Engineer: The residue that stands out at this site is a phenylalanine, set in a target strand between a leucine and a valine. The target is LSm3, the U6 snRNA-associated Sm-like protein, and the binder is a nanobody.

Target: MADEVDQQQTTNTVEEPLDLIRLSLDERIYVKMRNDRELRGRLHAYDQHLNMILGDVEETVTTIEIDEETYEEIYKSTKRNIPMLFVRGDGVVLVAPPLRVG
Starting nanobody: QVQLVESGGRLVQTGGSLRLSCAASGDTFSRRAMGWFRQAPGKEREFVAAILSSGGNTYYADSVAGRFTISRDNAKNTVALQMNSLKPEDTAIYYCAAMALDGSPDPEDYWGQGTQVTVSS

How do the two meet at the outset?

Analyst: The phenylalanine is F86 of the target, and the nanobody's L52, in CDR2, lies against it. Nearby, Y59 of CDR2 covers the target's A45, Y46 and I53. In CDR3, M99 reaches I53 and M84, D102 forms a salt bridge with R37 and a backbone hydrogen bond with F86, P107 sits on R80, and D109 touches P83. Framework residues F37 and F47 rest on M84 and H44. All of this, poses and outcomes alike, is computed by a structure prediction model; no experiment has tested it.

Engineer: The first variant is Y59N+L101R+D109R, with one substitution in CDR2 and two in CDR3. What happens?

Analyst: Y59N+L101R+D109R is predicted to be strongly deleterious, so the starting design remains the working design. Y59 had its contacts with A45, Y46 and I53, L101 only grazed L85, and D109 touched P83. The variant gets no dependable placement, so none of these contacts can be traced. Asparagine is smaller than tyrosine and has no ring, which may leave that patch poorly covered, but the three substitutions can't be separated.

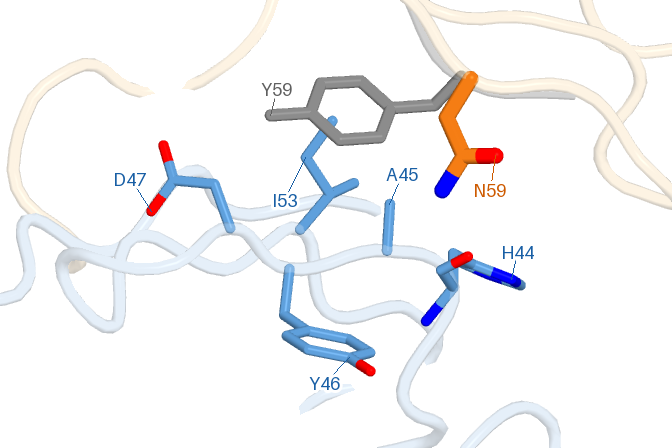
Y59N laid onto the earlier design's pose, with the old side chain gray, the new one orange, and the target's H44, A45, Y46, D47 and I53 blue. Dashes in these pictures mark polar contacts in a single prediction; the text counts only contacts that most of the models share.

Engineer: Now D109E alone, near the end of CDR3. Does a slightly longer acid matter?

Analyst: D109E is predicted to be neutral, and it isn't carried forward. The glutamate keeps D109's contact with P83 and adds M84, while the nanobody's A50 gains a contact with I53. The charge is unchanged and the side chain only a little longer, which probably explains the small effect.

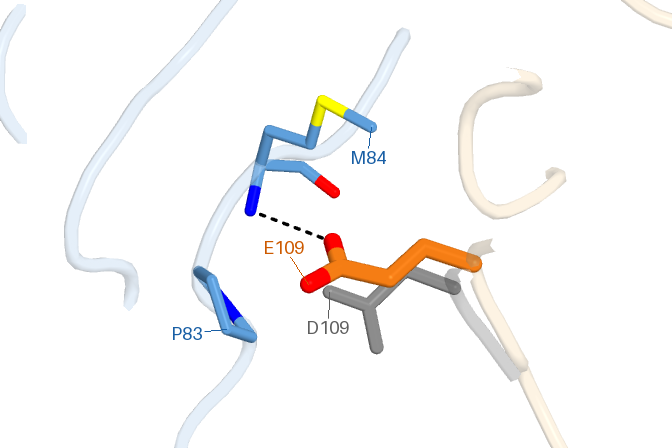
D109E beside the target's P83 and M84.

Engineer: P105L, also in CDR3, swaps a proline for a leucine. What does that do?

Analyst: P105L makes no real difference to computed binding, and the working design keeps its proline. P105 had no steady contact with the target. L105 brushes the target's E59 and R80, but P107 loses its place on R80. A light touch gained and a contact lost may roughly cancel.

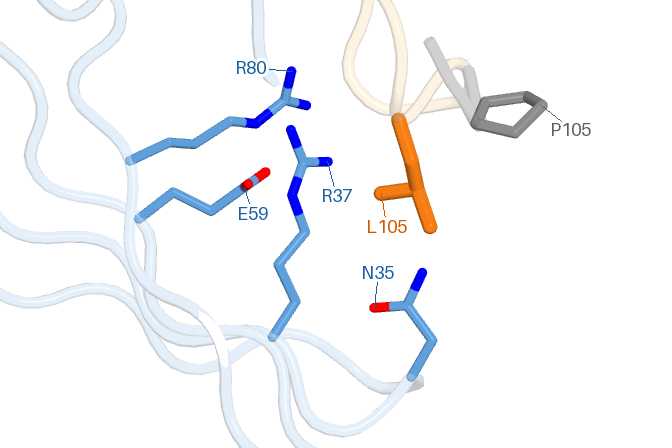
P105L with the target's N35, R37, E59 and R80.

Engineer: D102A, in the middle of CDR3, trades an acid for a small apolar residue. Which way does it go?

Analyst: Computed binding goes up with D102A, and the variant becomes the working design. The salt bridge from D102 to R37 disappears. In exchange, A102 settles against M33, L85 and V87, and its backbone hydrogen bond with F86 remains. Elsewhere, L101 now rests on R88, and the side chain of D109 hydrogen-bonds to the backbone of M84. A likely reason is that a small apolar side chain suits this mostly apolar patch better than a charged one.

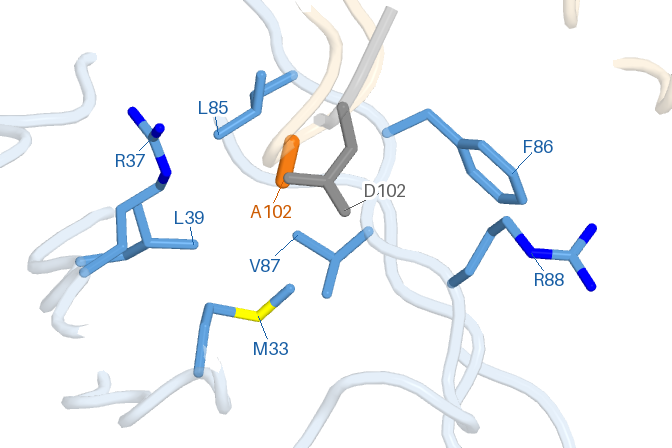
D102A with the target's M33, R37, L39, L85, F86, V87 and R88.

Engineer: From that design, A97Q puts a longer, polar side chain at the start of CDR3. Is it tolerated?

Analyst: A97Q is predicted to weaken binding, so A97 stays. Both alanine and glutamine lie against M84, and the visible loss is D109's packing against that same methionine. The bulkier glutamine may crowd D109 there, though the contacts explain the result only in part.

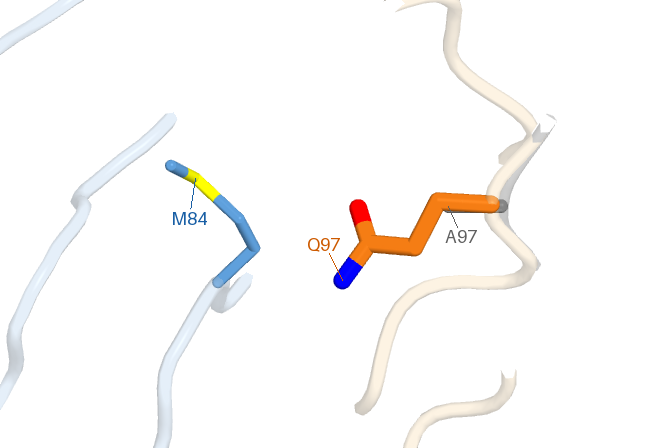
A97Q beside the target's M84.

Engineer: If alanine is accepted at 102, what about a large aromatic, A102W?

Analyst: A102W is predicted to bind more weakly, and the working design is unchanged. A102 touches M33, L85 and V87 and has its backbone bond with F86; with tryptophan, the prediction doesn't settle on a placement. Tryptophan is far larger than alanine, so a lack of room is a reasonable inference.

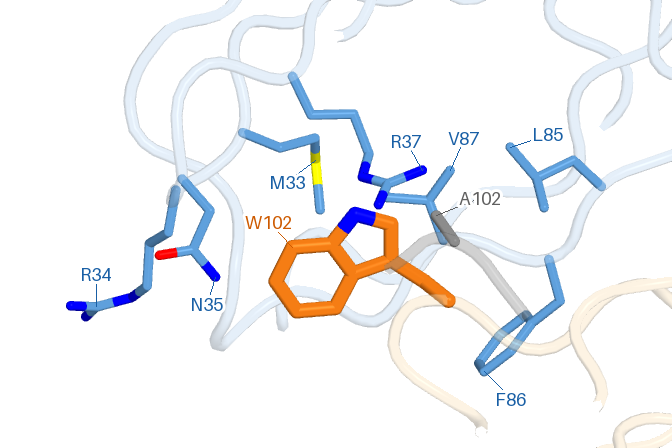
A102W with the target's M33, R34, N35, R37, L85, F86 and V87.

Engineer: Next is Y59R+A98H+Y110E, one substitution in CDR2 and two in CDR3. Arginine could in principle attract an acid on the target. Does it?

Analyst: Y59R+A98H+Y110E is predicted to be severely harmful, and nothing is carried forward. In the working design, Y59 covers A45, Y46, D47 and I53 and hydrogen-bonds to D47, while A98 and Y110 each make slight contact with M84. The variant has no reliable pose. Arginine's charge is opposite to D47's, but it lacks an aromatic ring, and that may be what this patch misses. The other two substitutions could also contribute.

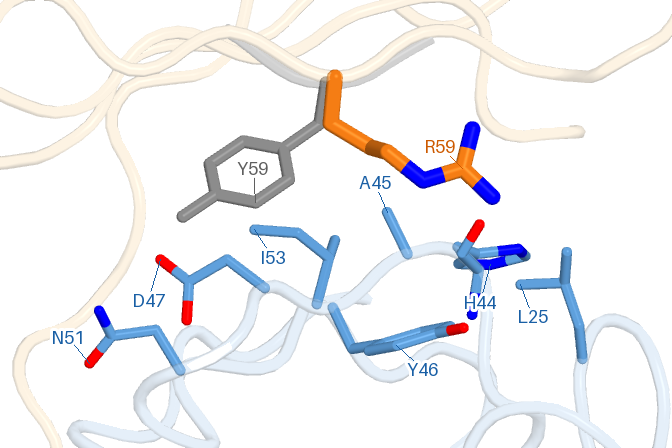
Y59R laid onto the earlier design's pose, near the target's L25, H44, A45, Y46, D47, N51 and I53.

Engineer: A33Y+L52G+G103R+D109R spans all three CDRs: position 33 in CDR1, 52 in CDR2, 103 and 109 in CDR3. What is the result?

Analyst: A33Y+L52G+G103R+D109R sends computed binding sharply down, so the working design holds. A33 and L52 both lie on F86, G103 skims N35 and R37, and D109 contacts M84 and hydrogen-bonds to its backbone. None of this can be followed into the variant, whose pose is uncertain. One plausible factor is that arginine at 103 brings a positive charge near the target's own R37, but four changes at once hide the individual effects.

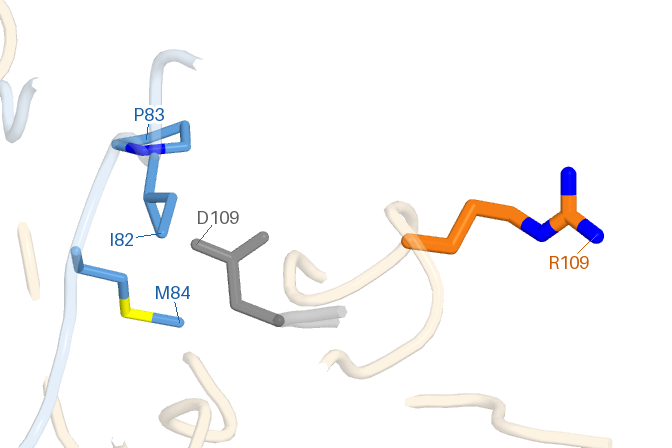
D109R laid onto the earlier design's pose, near the target's I82, P83 and M84.

Engineer: Y59N returns, this time alone. What does it show?

Analyst: Y59N by itself is predicted to weaken binding, and Y59 is kept. This isolates the position: the tyrosine that covers A45, Y46, D47 and I53 and bonds to D47 can't simply be exchanged for asparagine. The replacement has no trustworthy placement. Loss of the large aromatic side chain is the likely cause.

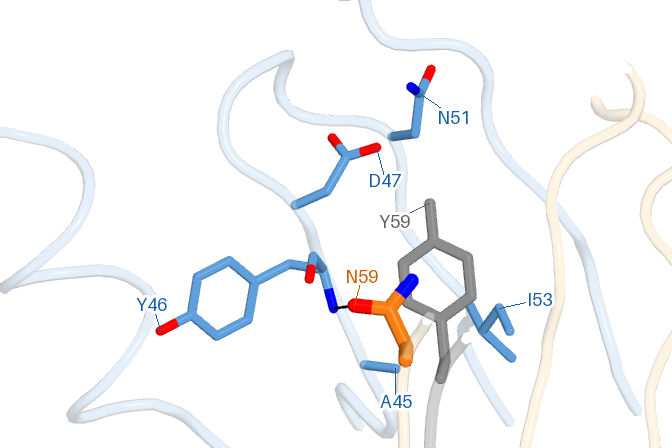
Y59N with the target's A45, Y46, D47, N51 and I53.

Engineer: A33N+Y59H+A102I+G103Q changes CDR1, CDR2 and two CDR3 positions. How does it fare?

Analyst: A33N+Y59H+A102I+G103Q is predicted to be highly deleterious, and the working design stands. The residues replaced are A33 on F86, Y59 on its patch around D47, A102 against M33, L85 and V87, and G103 close to N35 and R37. The variant's pose is too uncertain to show what replaces those contacts. Isoleucine is apolar but bulkier than alanine, so position 102 may again be short of space; the blame can't be assigned to it alone.

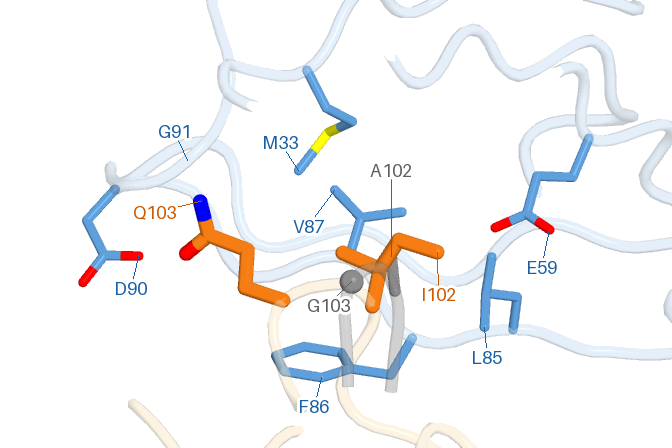
A102I and G103Q with the target's M33, E59, L85, F86, V87, D90 and G91.

Engineer: L52N+L101I+D109N has one substitution in CDR2 and two in CDR3, all close in size to the originals. Is there an effect?

Analyst: L52N+L101I+D109N is predicted to be beneficial, and all three substitutions enter the working design. N52 still touches F86, I101 still rests on F86 and R88, and N109 keeps both its contact with M84 and its side-chain hydrogen bond to that residue's backbone. Y59 also gains contacts with N51 and F86. Similar size may let the old contacts survive, but they don't show which substitution brings the gain.

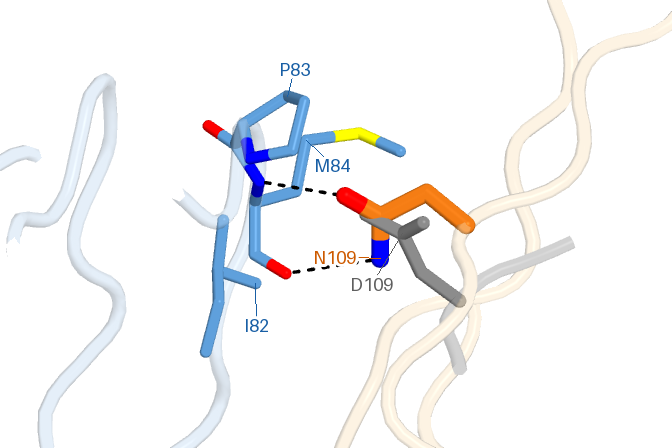
D109N with the target's I82, P83 and M84.

Engineer: N52I+N57D+G103R now alters two CDR2 positions and one in CDR3. What follows?

Analyst: N52I+N57D+G103R is predicted to bind much more weakly, so N52, N57 and G103 remain. N52 contacts F86, N57 lightly meets D47 and N51, and G103 passes close to R37 and the target's E59. No firm pose emerges for the variant. The new charges would place an acid near D47 and a base near R37, so like-charge repulsion is a fair guess, with the shares unknown.

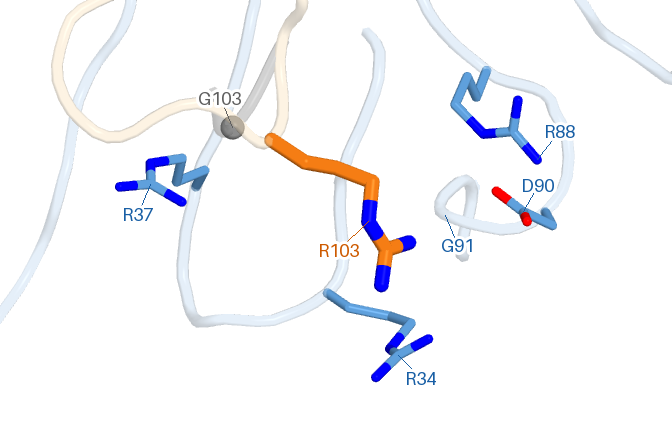
G103R with the target's R34, R37, R88, D90 and G91.

Engineer: I101Y+N109F+Y110V reshapes the later part of CDR3. Better or worse?

Analyst: I101Y+N109F+Y110V is predicted to be very harmful, and the working design stays put. I101 lies on F86 and R88, N109 contacts M84 and bonds to its backbone, and Y110 makes a faint contact with M84. The variant can't be placed with confidence. Phenylalanine's side chain can't make N109's hydrogen bond, which may be part of the loss.

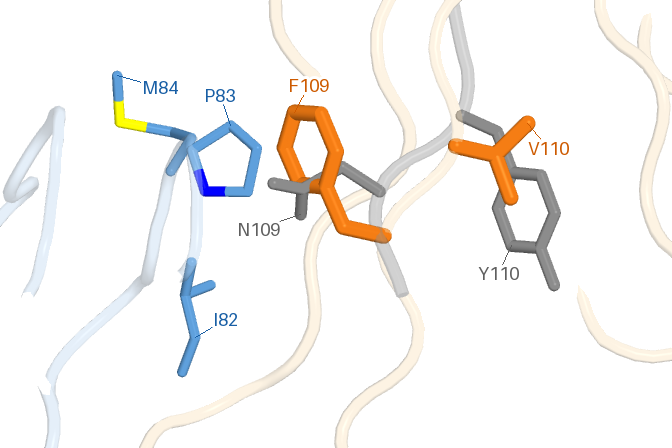
N109F and Y110V with the target's I82, P83 and M84.

Engineer: S53D+M99I+A100P+G103D combines one CDR2 substitution with three in CDR3. Where does it land?

Analyst: S53D+M99I+A100P+G103D is predicted to strengthen binding, and all four substitutions are carried forward. I99 gives up M99's contact with I53 but holds M84 and F86 and adds L85. P100 also reaches L85 and keeps A100's backbone bond with F86. D103 replaces a glancing contact with a salt bridge to R37 and a hydrogen bond to N35. Position 53 touches nothing steadily before or after. F37 gains H44, while Y59 loses N51. An acid facing R37 is a sensible contributor, though the group can't be divided.

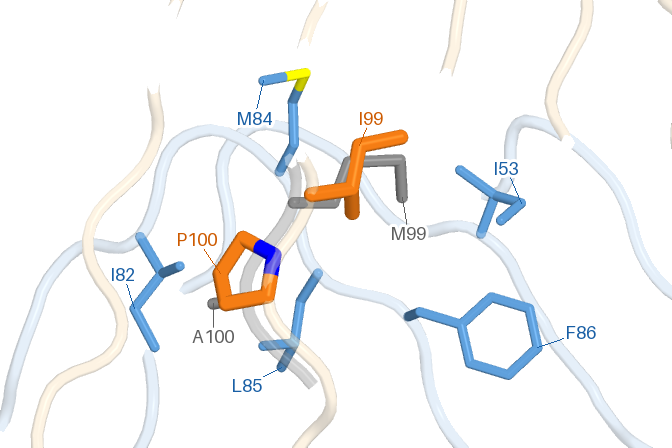
M99I and A100P with the target's I53, I82, M84, L85 and F86.

Engineer: Y59F+A98E+I101V+S104D keeps a ring at 59 while changing three CDR3 positions. Does that suffice?

Analyst: Y59F+A98E+I101V+S104D is predicted to be harmful, so the working design keeps its tyrosine. F59 retains the contacts around A45, Y46, D47, I53 and F86 and adds N51, but the hydrogen bond to D47 is gone. V101 still rests on F86 and R88, E98 still only skims M84, D104 comes near R80, and A102 loses M33. Phenylalanine has no hydroxyl, which probably accounts for the missing bond; whether that drives the outcome is unclear.

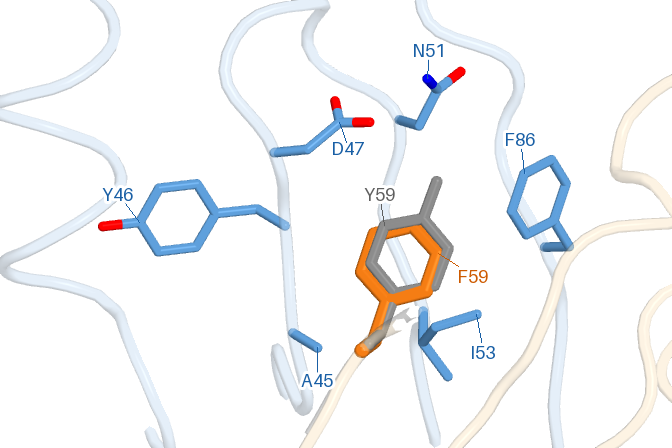
Y59F with the target's A45, Y46, D47, N51, I53 and F86.

Engineer: And Y59R+I99L+A102L+S104Y, again one CDR2 position and three in CDR3?

Analyst: With Y59R+I99L+A102L+S104Y, computed binding goes down steeply, and the working design is retained. Y59 and A102 have their established contacts, I99 lies on M84, L85 and F86, and S104 has no steady partner. The variant yields no usable pose. Losing the ring at 59 and adding bulk at 102 may both hurt, but their shares can't be told apart.

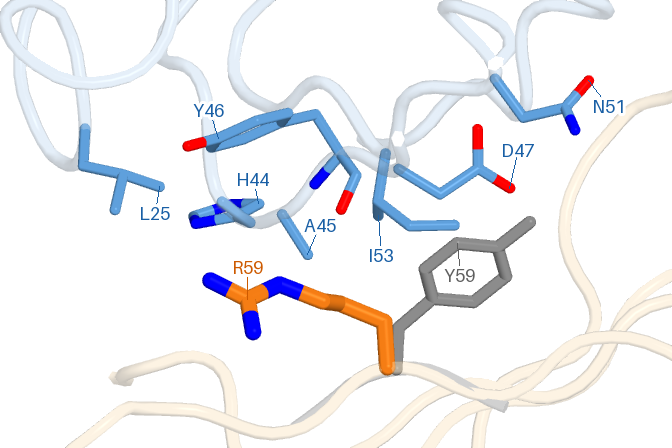
Y59R laid onto the earlier design's pose, near the target's L25, H44, A45, Y46, D47, N51 and I53.

Engineer: Which design comes out on top?

Analyst: The one that gained S53D+M99I+A100P+G103D, on top of D102A and L52N+L101I+D109N. It is predicted to bind far more tightly than the starting design.

Best design: QVQLVESGGRLVQTGGSLRLSCAASGDTFSRRAMGWFRQAPGKEREFVAAINDSGGNTYYADSVAGRFTISRDNAKNTVALQMNSLKPEDTAIYYCAAIPIADSPDPENYWGQGTQVTVSS

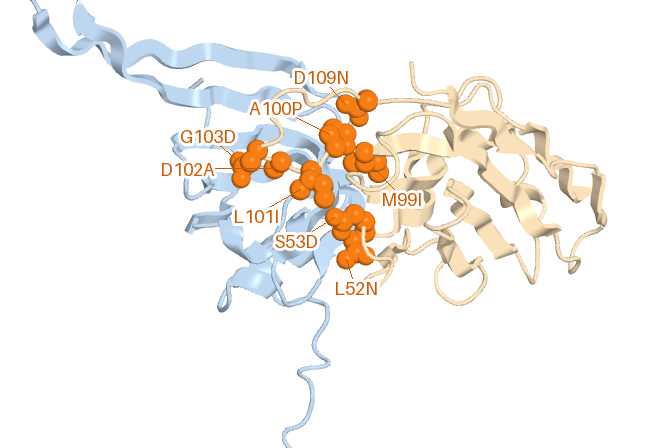
The whole final complex, with the target pale blue, the nanobody pale orange, and the side chains that differ from the start as orange spheres.

Engineer: What, then, does this target want from a binder?

Analyst: The predictions favor a tyrosine at 59, lying over A45, Y46, D47, I53 and F86 and bonded to D47. Asparagine alone weakens computed binding there; arginine, histidine and phenylalanine appear only in losing groups.

At 102, they favor a small apolar residue against M33, L85 and V87. Alanine improves on aspartate and tryptophan hurts, each tested alone, while isoleucine and leucine fail only in company. Alanine is also preferred to glutamine at 97.

Around F86, the best design uses isoleucine at 99 and 101, proline at 100 and asparagine at 52, all from winning groups, so their separate worth is unknown. At 109, a short polar side chain that can bond to M84's backbone looks suitable; arginine and phenylalanine there occur only in losing groups.

Charge needs careful placement. Aspartate at 103 pairs with R37 in a winning group, while arginine there appears only in losing ones. The advice is to cover the apolar strand with snug side chains, put an acid by R37, and avoid bulk at 102 or a positive charge at 103.